# Reshaping a nanobody against an NtrC family regulator

The target is a DNA-binding NtrC family response regulator from Amaricoccus, and the sequence used here may be just one domain of it.

Target sequence: MKTSLTSLEDILLLEDDALISLDTEDMLLSLGAGRVHVAHSLDEAEGIIARQKLDAAVLDLVIGAARSEDLARRLVEQSMPVIFASGYGDVGAIAEGLEHVPTVRKPYSAQALEAALAAAFSGYKMN

Starting nanobody: QVQLVESGGGLVQPGGSLRLSCAASGFTFSSSQMYWVRQAPGKGPEWLSHMSPSGKSTKYTDSVKGRFTISRDNAKNTLYLQMNSLKPDDTAVYYCVALSYDPFSNAYWGQGTQVTVSS

This is the structural model for those sequences.
Amino acid sequence: MKTSLTSLEDILLLEDDALISLDTEDMLLSLGAGRVHVAHSLDEAEGIIARQKLDAAVLDLVIGAARSEDLARRLVEQSMPVIFASGYGDVGAIAEGLEHVPTVRKPYSAQALEAALAAAFSGYKMN
Amino acid sequence: QVQLVESGGGLVQPGGSLRLSCAASGFTFSSSQMYWVRQAPGKGPEWLSHMSPSGKSTKYTDSVKGRFTISRDNAKNTLYLQMNSLKPDDTAVYYCVALSYDPFSNAYWGQGTQVTVSS
Repeated sequence: MKTSLTSLEDILLLEDDALISLDTEDMLLSLGAGRVHVAHSLDEAEGIIARQKLDAAVLDLVIGAARSEDLARRLVEQSMPVIFASGYGDVGAIAEGLEHVPTVRKPYSAQALEAALAAAFSGYKMN
Repeated sequence: QVQLVESGGGLVQPGGSLRLSCAASGFTFSSSQMYWVRQAPGKGPEWLSHMSPSGKSTKYTDSVKGRFTISRDNAKNTLYLQMNSLKPDDTAVYYCVALSYDPFSNAYWGQGTQVTVSS
């Protein structure tokens, strides 16, 4: 079962690994994304957010020495669909209030990415 | 091989209750994020509820919040959906969906179970 993602024009991808970002960008475009805005750091992501209307975000949970949870919380509070991507060994608990954010672990299939995005677009509400 | 098998669907009158089960095998259930998704005829899929791997976090869409309860039993590799105060608008095929980590993230869908709410 698939959802249509053709209304998904602009996606933020926060990922510092060049090979992972290229592969994920290709997956997103194949799923129907119009444009993928790649950020390699939280500072780059903030710049994109400030200048670009975004429809969803795929956020590396740990990027360099930083965690993306504060950014994710802000985007979720603005009702943006968000998913996390986690690396091997990322074992810390997801911050309170973000437990509903779909998470894929690297490496991930296009099928997992699609399902996580579909879940993120569901609009879940606080219990 | 991976399997997700839903059961417990059926015909029920408005106001009635049903409990759906989803039996999982072939992947590590206890580390997977789990969802219930329904699809009514002629409509797109509706992702109703999310259950974290540990069971500590549950979320619901507005259409079912307060009426449906998601739960999991990691010892039995089973996901549940308790459905109360059923309405005709709840008529759909109900699917369980797993985001698994075996050995990397993948998504699995069950075959679905029909729920029909009718007088």

The site spans the target's helix from Gln111 to Ser122, its strand from Thr103 to Arg105, and nearby loops, including Glu99 to Pro102 and the tail from Tyr124 to Asn127. Residues are numbered sequentially along each chain, without an antibody numbering scheme.

Every structure and binding effect here is computed, not measured. All mutations are in the nanobody, and each mutant is compared with the parent sequence, the best design so far.

## 1. Ser105Phe

Does Ser105Phe carry a binding penalty?

Prediction: Yes, a large one, and no reliable pose emerges. In the parent, CDR3's Ser105 nestles against the target's Val104, Arg105 and Tyr108, hydrogen bonding with the backbone at Arg105, Pro107 and Ser109. A phenyl ring lacks serine's hydroxyl and probably cannot fit so close to the main chain.

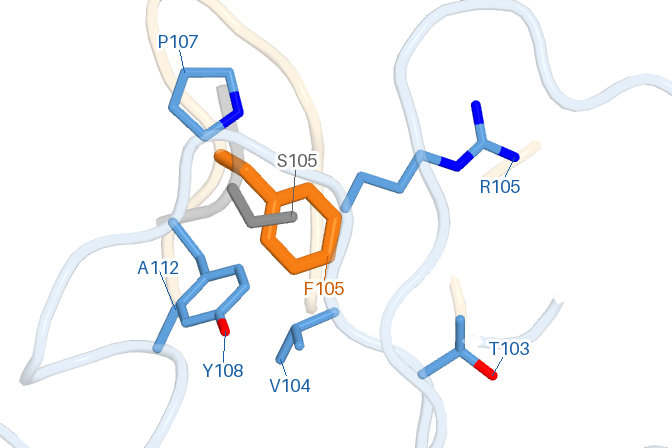
Ser105Phe near target Val104, Arg105 and Tyr108, with the old side chain gray, the new one orange and target residues blue. Throughout, dashed lines are the polar contacts of just the one model drawn; the discussion ignores those that don't recur across predictions.

## 2. Tyr101Lys and Asn106Ser

Claim: this CDR3 double mutant binds better than the parent. Agree or disagree?

Prediction: Disagree; it binds far worse, with no trustworthy pose. The parent's Tyr101 rests on target Arg105, and its Asn106 hydrogen bonds to target Ser109. Lysine may repel the arginine, and serine may fall short of its partner, but the two effects cannot be separated.

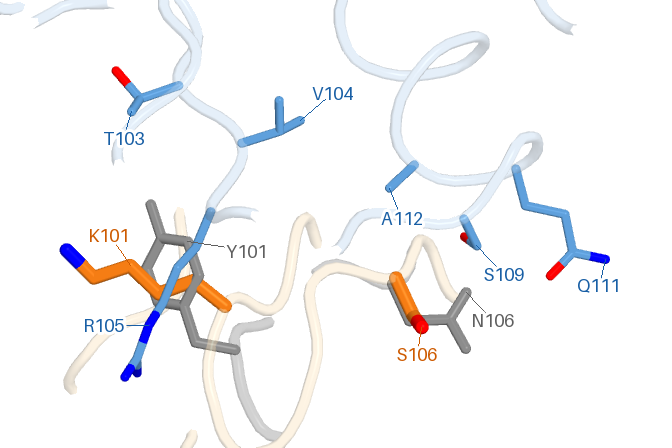
Tyr101Lys and Asn106Ser near target Arg105 and Ser109.

## 3. Thr58Gln and Tyr101His

Would this mutant be preferred over the parent for engaging the target?

Prediction: No, the parent binds better. In CDR2, Thr58 hydrogen bonds to target Asn127, which glutamine only grazes. His101 keeps target Arg105 and adds Val104, while binder Lys59 loses target Tyr124. The weakened grip on the tail may matter, though either mutation could be responsible.

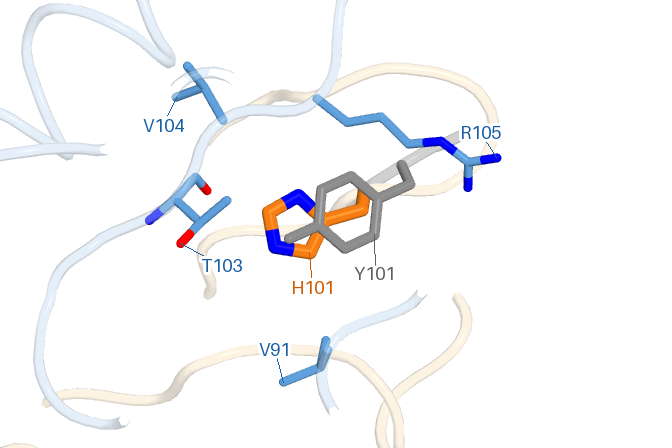
Tyr101His near target Val104 and Arg105.

## 4. Gln33Ala

Is there any cost to binding from Gln33Ala?

Prediction: Yes, a heavy one. Gln33, in CDR1, only brushes target Val101, Pro102 and Thr103, yet with alanine the whole pose shifts. Binder Tyr35 and Ser49 lose target Tyr124, and binder Trp47 loses Ala115. The glutamine seems to help position the nanobody more than its light contacts suggest.

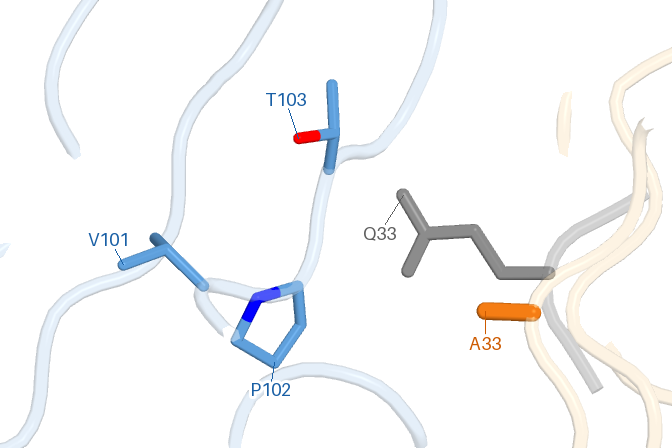
Gln33Ala near target Val101, Pro102 and Thr103.

## 5. Gln33Arg, Ser57Ala and Tyr101Phe

Claim: this triple mutant outbinds the parent. Agree or disagree?

Prediction: Disagree; it is much worse, and its placement is uncertain. The mutations strip hydroxyls from Ser57, which touches target Glu99, and from Tyr101, beside target Arg105. They also put a long cation at position 33. Given the alanine result, losing Gln33 is a plausible cause, though it is not isolated here.

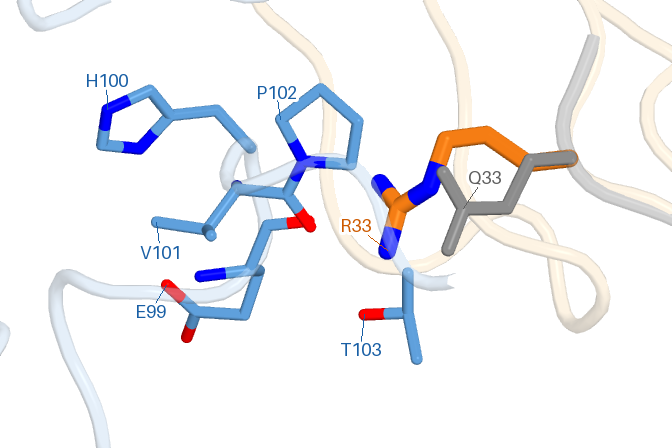
Gln33Arg near target Glu99 to Thr103, with the mutant laid onto the parent's pose.

## 6. Tyr101Leu, Phe104Pro and Asn106Asp

Would this CDR3 mutant be chosen over the parent?

Prediction: Yes, it binds better and becomes the parent sequence. Where Tyr101 meets only target Arg105, Leu101 lies along Thr103, Val104 and Arg105 and makes a backbone hydrogen bond to that arginine. Pro104 gives up most of phenylalanine's contact with target Pro107 to Ser109, while Asp106 keeps the bond to Ser109.

Elsewhere, binder Gln33 gains a hydrogen bond to the backbone of target Val101, although several contacts with target Tyr124 disappear. A closer fit along the strand may explain the gain, but the credit belongs to the set.

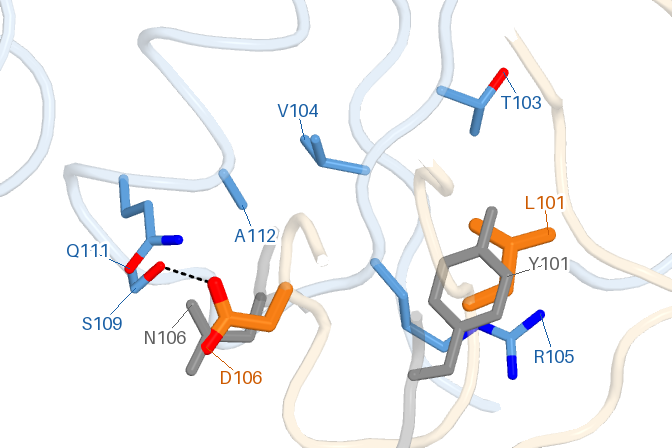
Tyr101Leu and Asn106Asp near target Thr103 to Arg105 and Ser109.

## 7. Gln33Leu and Asp106Thr

Do these mutations hurt binding?

Prediction: Yes, severely, leaving no dependable pose. Leucine's side chain cannot reproduce Gln33's hydrogen bond to the target's Val101 backbone, and threonine may be poorly shaped to reach target Ser109 as Asp106 does. Either loss could be decisive.

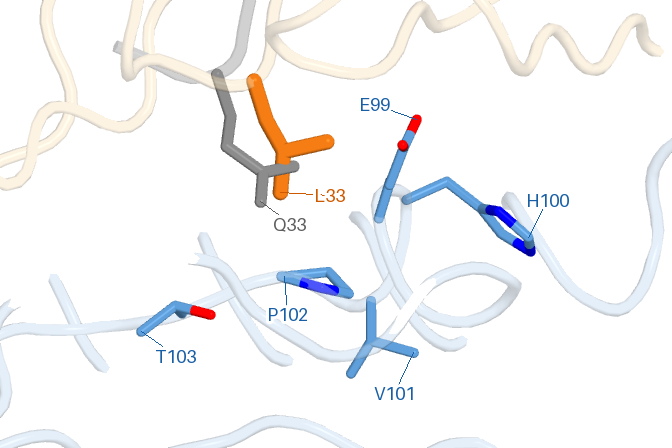
Gln33Leu near target Val101 and Pro102.

## 8. Tyr35Arg, Ser52Gly and Pro103Val

Claim: this mutant is a better binder than the parent. Agree or disagree?

Prediction: Disagree; it is far worse, with no credible pose. In the parent, Tyr35 covers target Ala119, Ser52 skims target Glu99, and Pro103 sits against target Tyr88 and Arg105. A charge may suit the nonpolar alanine poorly, and the other mutations may loosen CDR2 and CDR3.

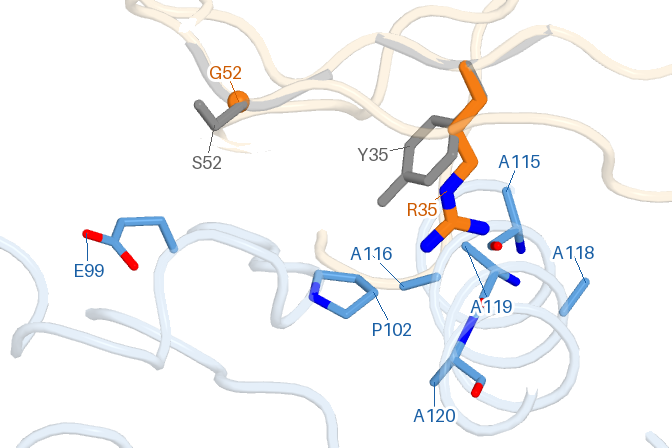
Tyr35Arg and Ser52Gly near target Ala119 and Glu99, with the mutant laid onto the parent's pose.

## 9. Tyr35Lys and Asp106Lys

Is this double mutant favored over the parent?

Prediction: No, the parent binds much better, and the mutant finds no convincing pose. A cation again replaces the ring on target Ala119. Lys106 also reverses the charge next to target Ser109 and cannot accept a hydrogen bond as aspartate can. Neither mutation can be blamed alone.

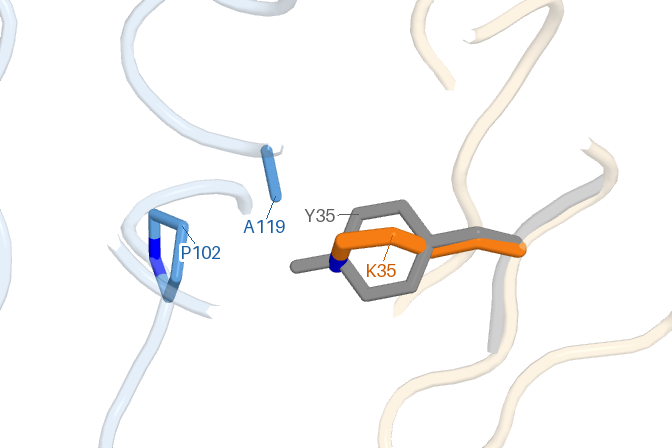
Tyr35Lys near target Pro102 and Ala119, with the mutant laid onto the parent's pose.

## 10. Ser31Asn and Lys59Arg

Is there a binding penalty from this pair?

Prediction: None; it is a bonus, and both mutations carry forward. Position 31 makes no lasting target contact before or after. In CDR2, Arg59 keeps lysine's contacts with target His100 and Met126, and trades contact with Asn127 for a hydrogen bond to the Met126 backbone. That makes arginine the likelier contributor, though it is not tested alone.

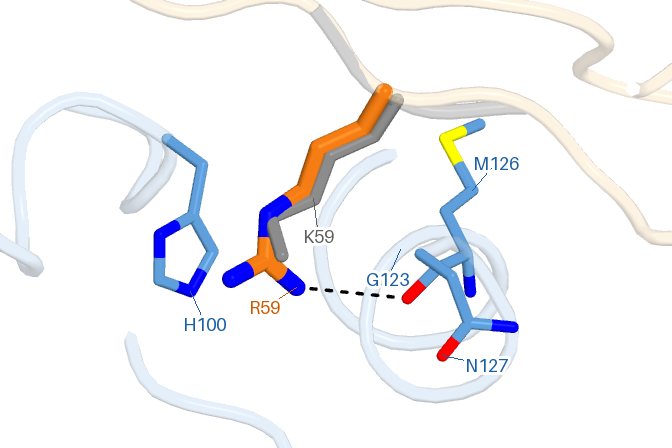
Lys59Arg near target His100, Met126 and Asn127.

## 11. Leu99Trp

Claim: Leu99Trp improves on the parent. Agree or disagree?

Prediction: Disagree; it binds far worse. CDR3's Leu99 touches target Ala116, and tryptophan spreads onto Ala115 and Ala119 as well. However, binder Leu101 loses its packing against target Val104 and Arg105, and binder Asp106 loses its bond to Ser109. The large ring appears to gain helix contact by prying the rest of CDR3 away.

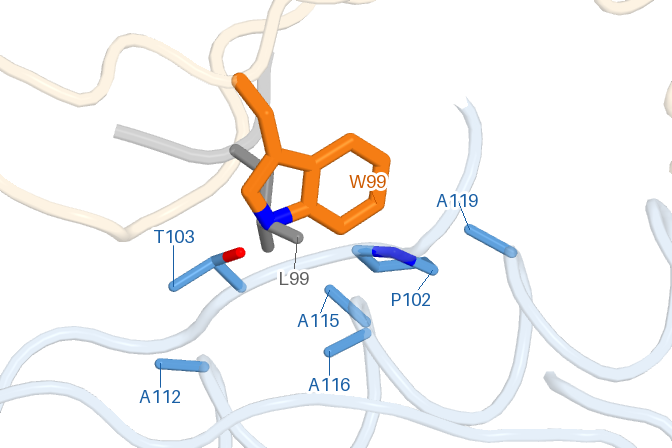
Leu99Trp near target Ala115, Ala116 and Ala119.

## 12. Lys56Pro and Ser105Arg

Would this mutant be preferred over the parent?

Prediction: No, the parent wins by a wide margin. Position 56 stays off the target, though proline could distort CDR2. The new arginine hydrogen bonds to target Tyr88 and still touches target Arg105, but Ser105's bonds to the target backbone vanish. As with phenylalanine, bulk seems a poor fit here.

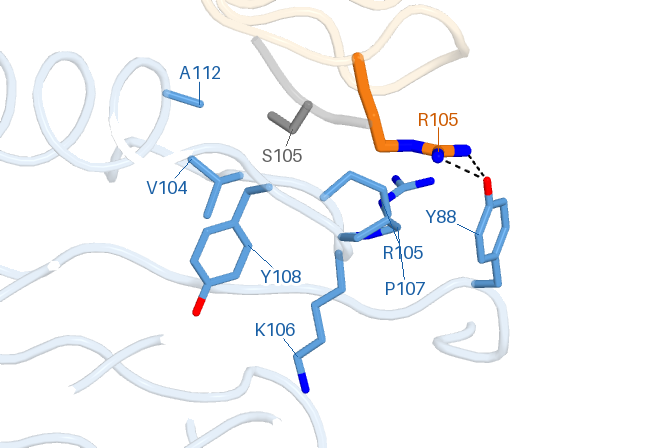
Ser105Arg near target Tyr88, Arg105 and Pro107.

## 13. Arg59Leu

Does binding suffer with Arg59Leu?

Prediction: No, it improves, making this the new parent sequence. Leucine gives up the hydrogen bond to target Met126 but lies against His100, Met126 and now Tyr124. These rings and the methionine plausibly suit a compact, nonpolar side chain better than a flexible, charged one.

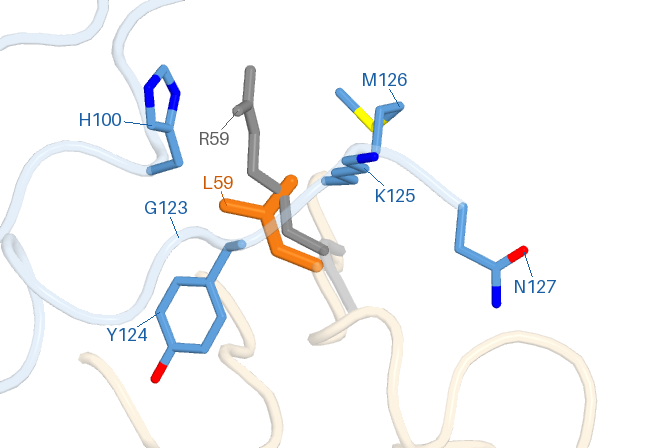
Arg59Leu near target His100, Tyr124 and Met126.

## 14. Gln33Glu, Leu59Lys and Leu101Ile

Claim: this mutant binds better than the parent. Agree or disagree?

Prediction: Disagree; it is much worse. The parent's Gln33 now hydrogen bonds to the target backbone at Glu99, Val101 and Thr103. Glutamate, which lacks the amide's donor group, holds no stable contact. Ile101 slips off the target strand, just brushing Arg105, while Lys59 keeps leucine's partners. The contacts point toward positions 33 and 101 without separating them.

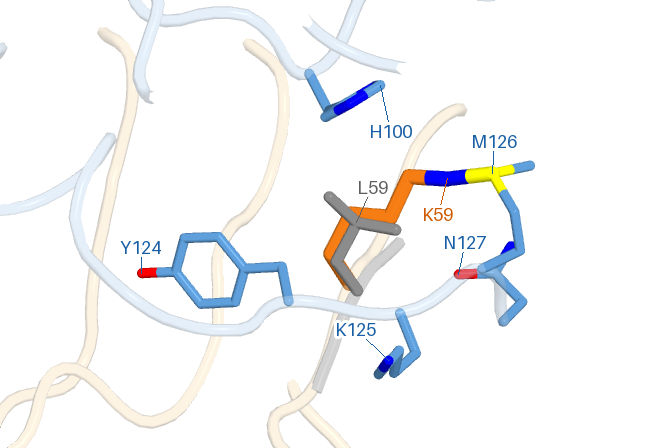
Leu59Lys near target His100, Tyr124 and Met126.

## 15. Thr58Asn

Would Thr58Asn be picked over the parent?

Prediction: No; they bind about equally, so the parent stays. Thr58 by now hardly reaches target Asn127, and asparagine makes no persistent contact. Binder Leu59 and Tyr60 pick up Asn127 as several contacts with target Tyr124 fade, suggesting the tail can rearrange at little cost.

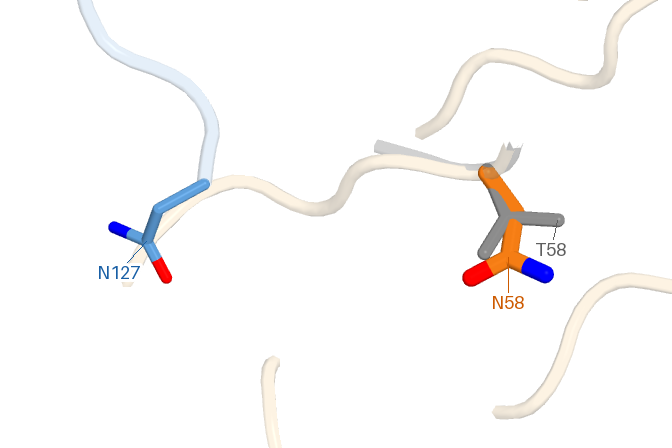
Thr58Asn near target Asn127.

## 16. Leu101Trp

Is there a price in binding for Leu101Trp?

Prediction: Yes, a clear one. Tryptophan keeps target Thr103 and Arg105 and reaches Ser86, but loses Val104 and the backbone bond to Arg105. Binder Gln33 and Ala107 also lose hydrogen bonds, to target Glu99 and Gln111 respectively. The ring probably keeps CDR3 from settling against the strand.

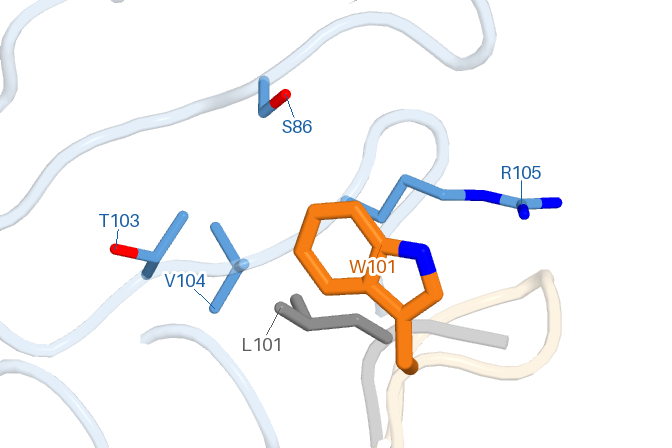
Leu101Trp near target Ser86, Thr103 and Arg105.

## What this target wants from a binder

The best design is mutant 13, which carries Ser31Asn, Lys59Leu, Tyr101Leu, Phe104Pro and Asn106Asp relative to the start. It has a confidently modelled interface and is predicted to bind far better than the starting nanobody.

Final sequence: QVQLVESGGGLVQPGGSLRLSCAASGFTFSNSQMYWVRQAPGKGPEWLSHMSPSGKSTLYTDSVKGRFTISRDNAKNTLYLQMNSLKPDDTAVYYCVALSLDPPSDAYWGQGTQVTVSS

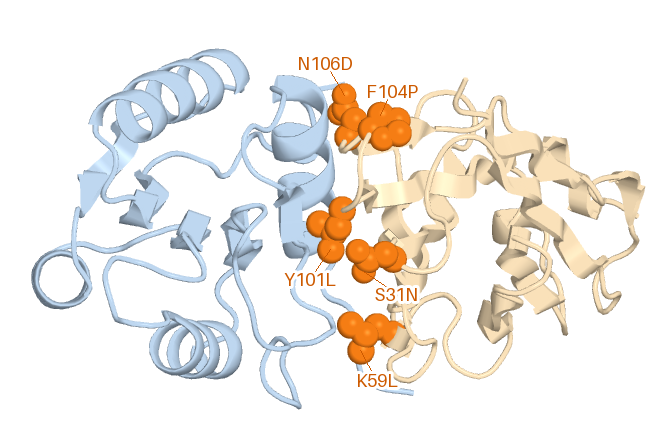
The final complex, with the target pale blue, the binder pale orange and side chains that differ from the start as orange spheres.

The predictions favor moderately sized nonpolar side chains on the binder: Leu59 against the target's His100, Tyr124 and Met126, Leu99 against its Pro102 and Ala116, and Leu101 along its strand. They also favor Gln33, whose amide bonds to the target backbone, and a small serine at binder position 105.

Other binder contacts persist in the best model. Asp106 bonds to target Ser109, Tyr35 and Trp47 cover the helix's alanines, and Tyr60 and Asp62 hold target Lys125 through a backbone hydrogen bond and a salt bridge, respectively.

The predictions argue against replacing Gln33 or adding bulk at binder positions 99, 101 and 105. Positive charges at 35 and 106 also look risky, though they appear only alongside other mutations. Extra contact from a larger side chain tends not to pay here when it displaces CDR3's hydrogen bonds.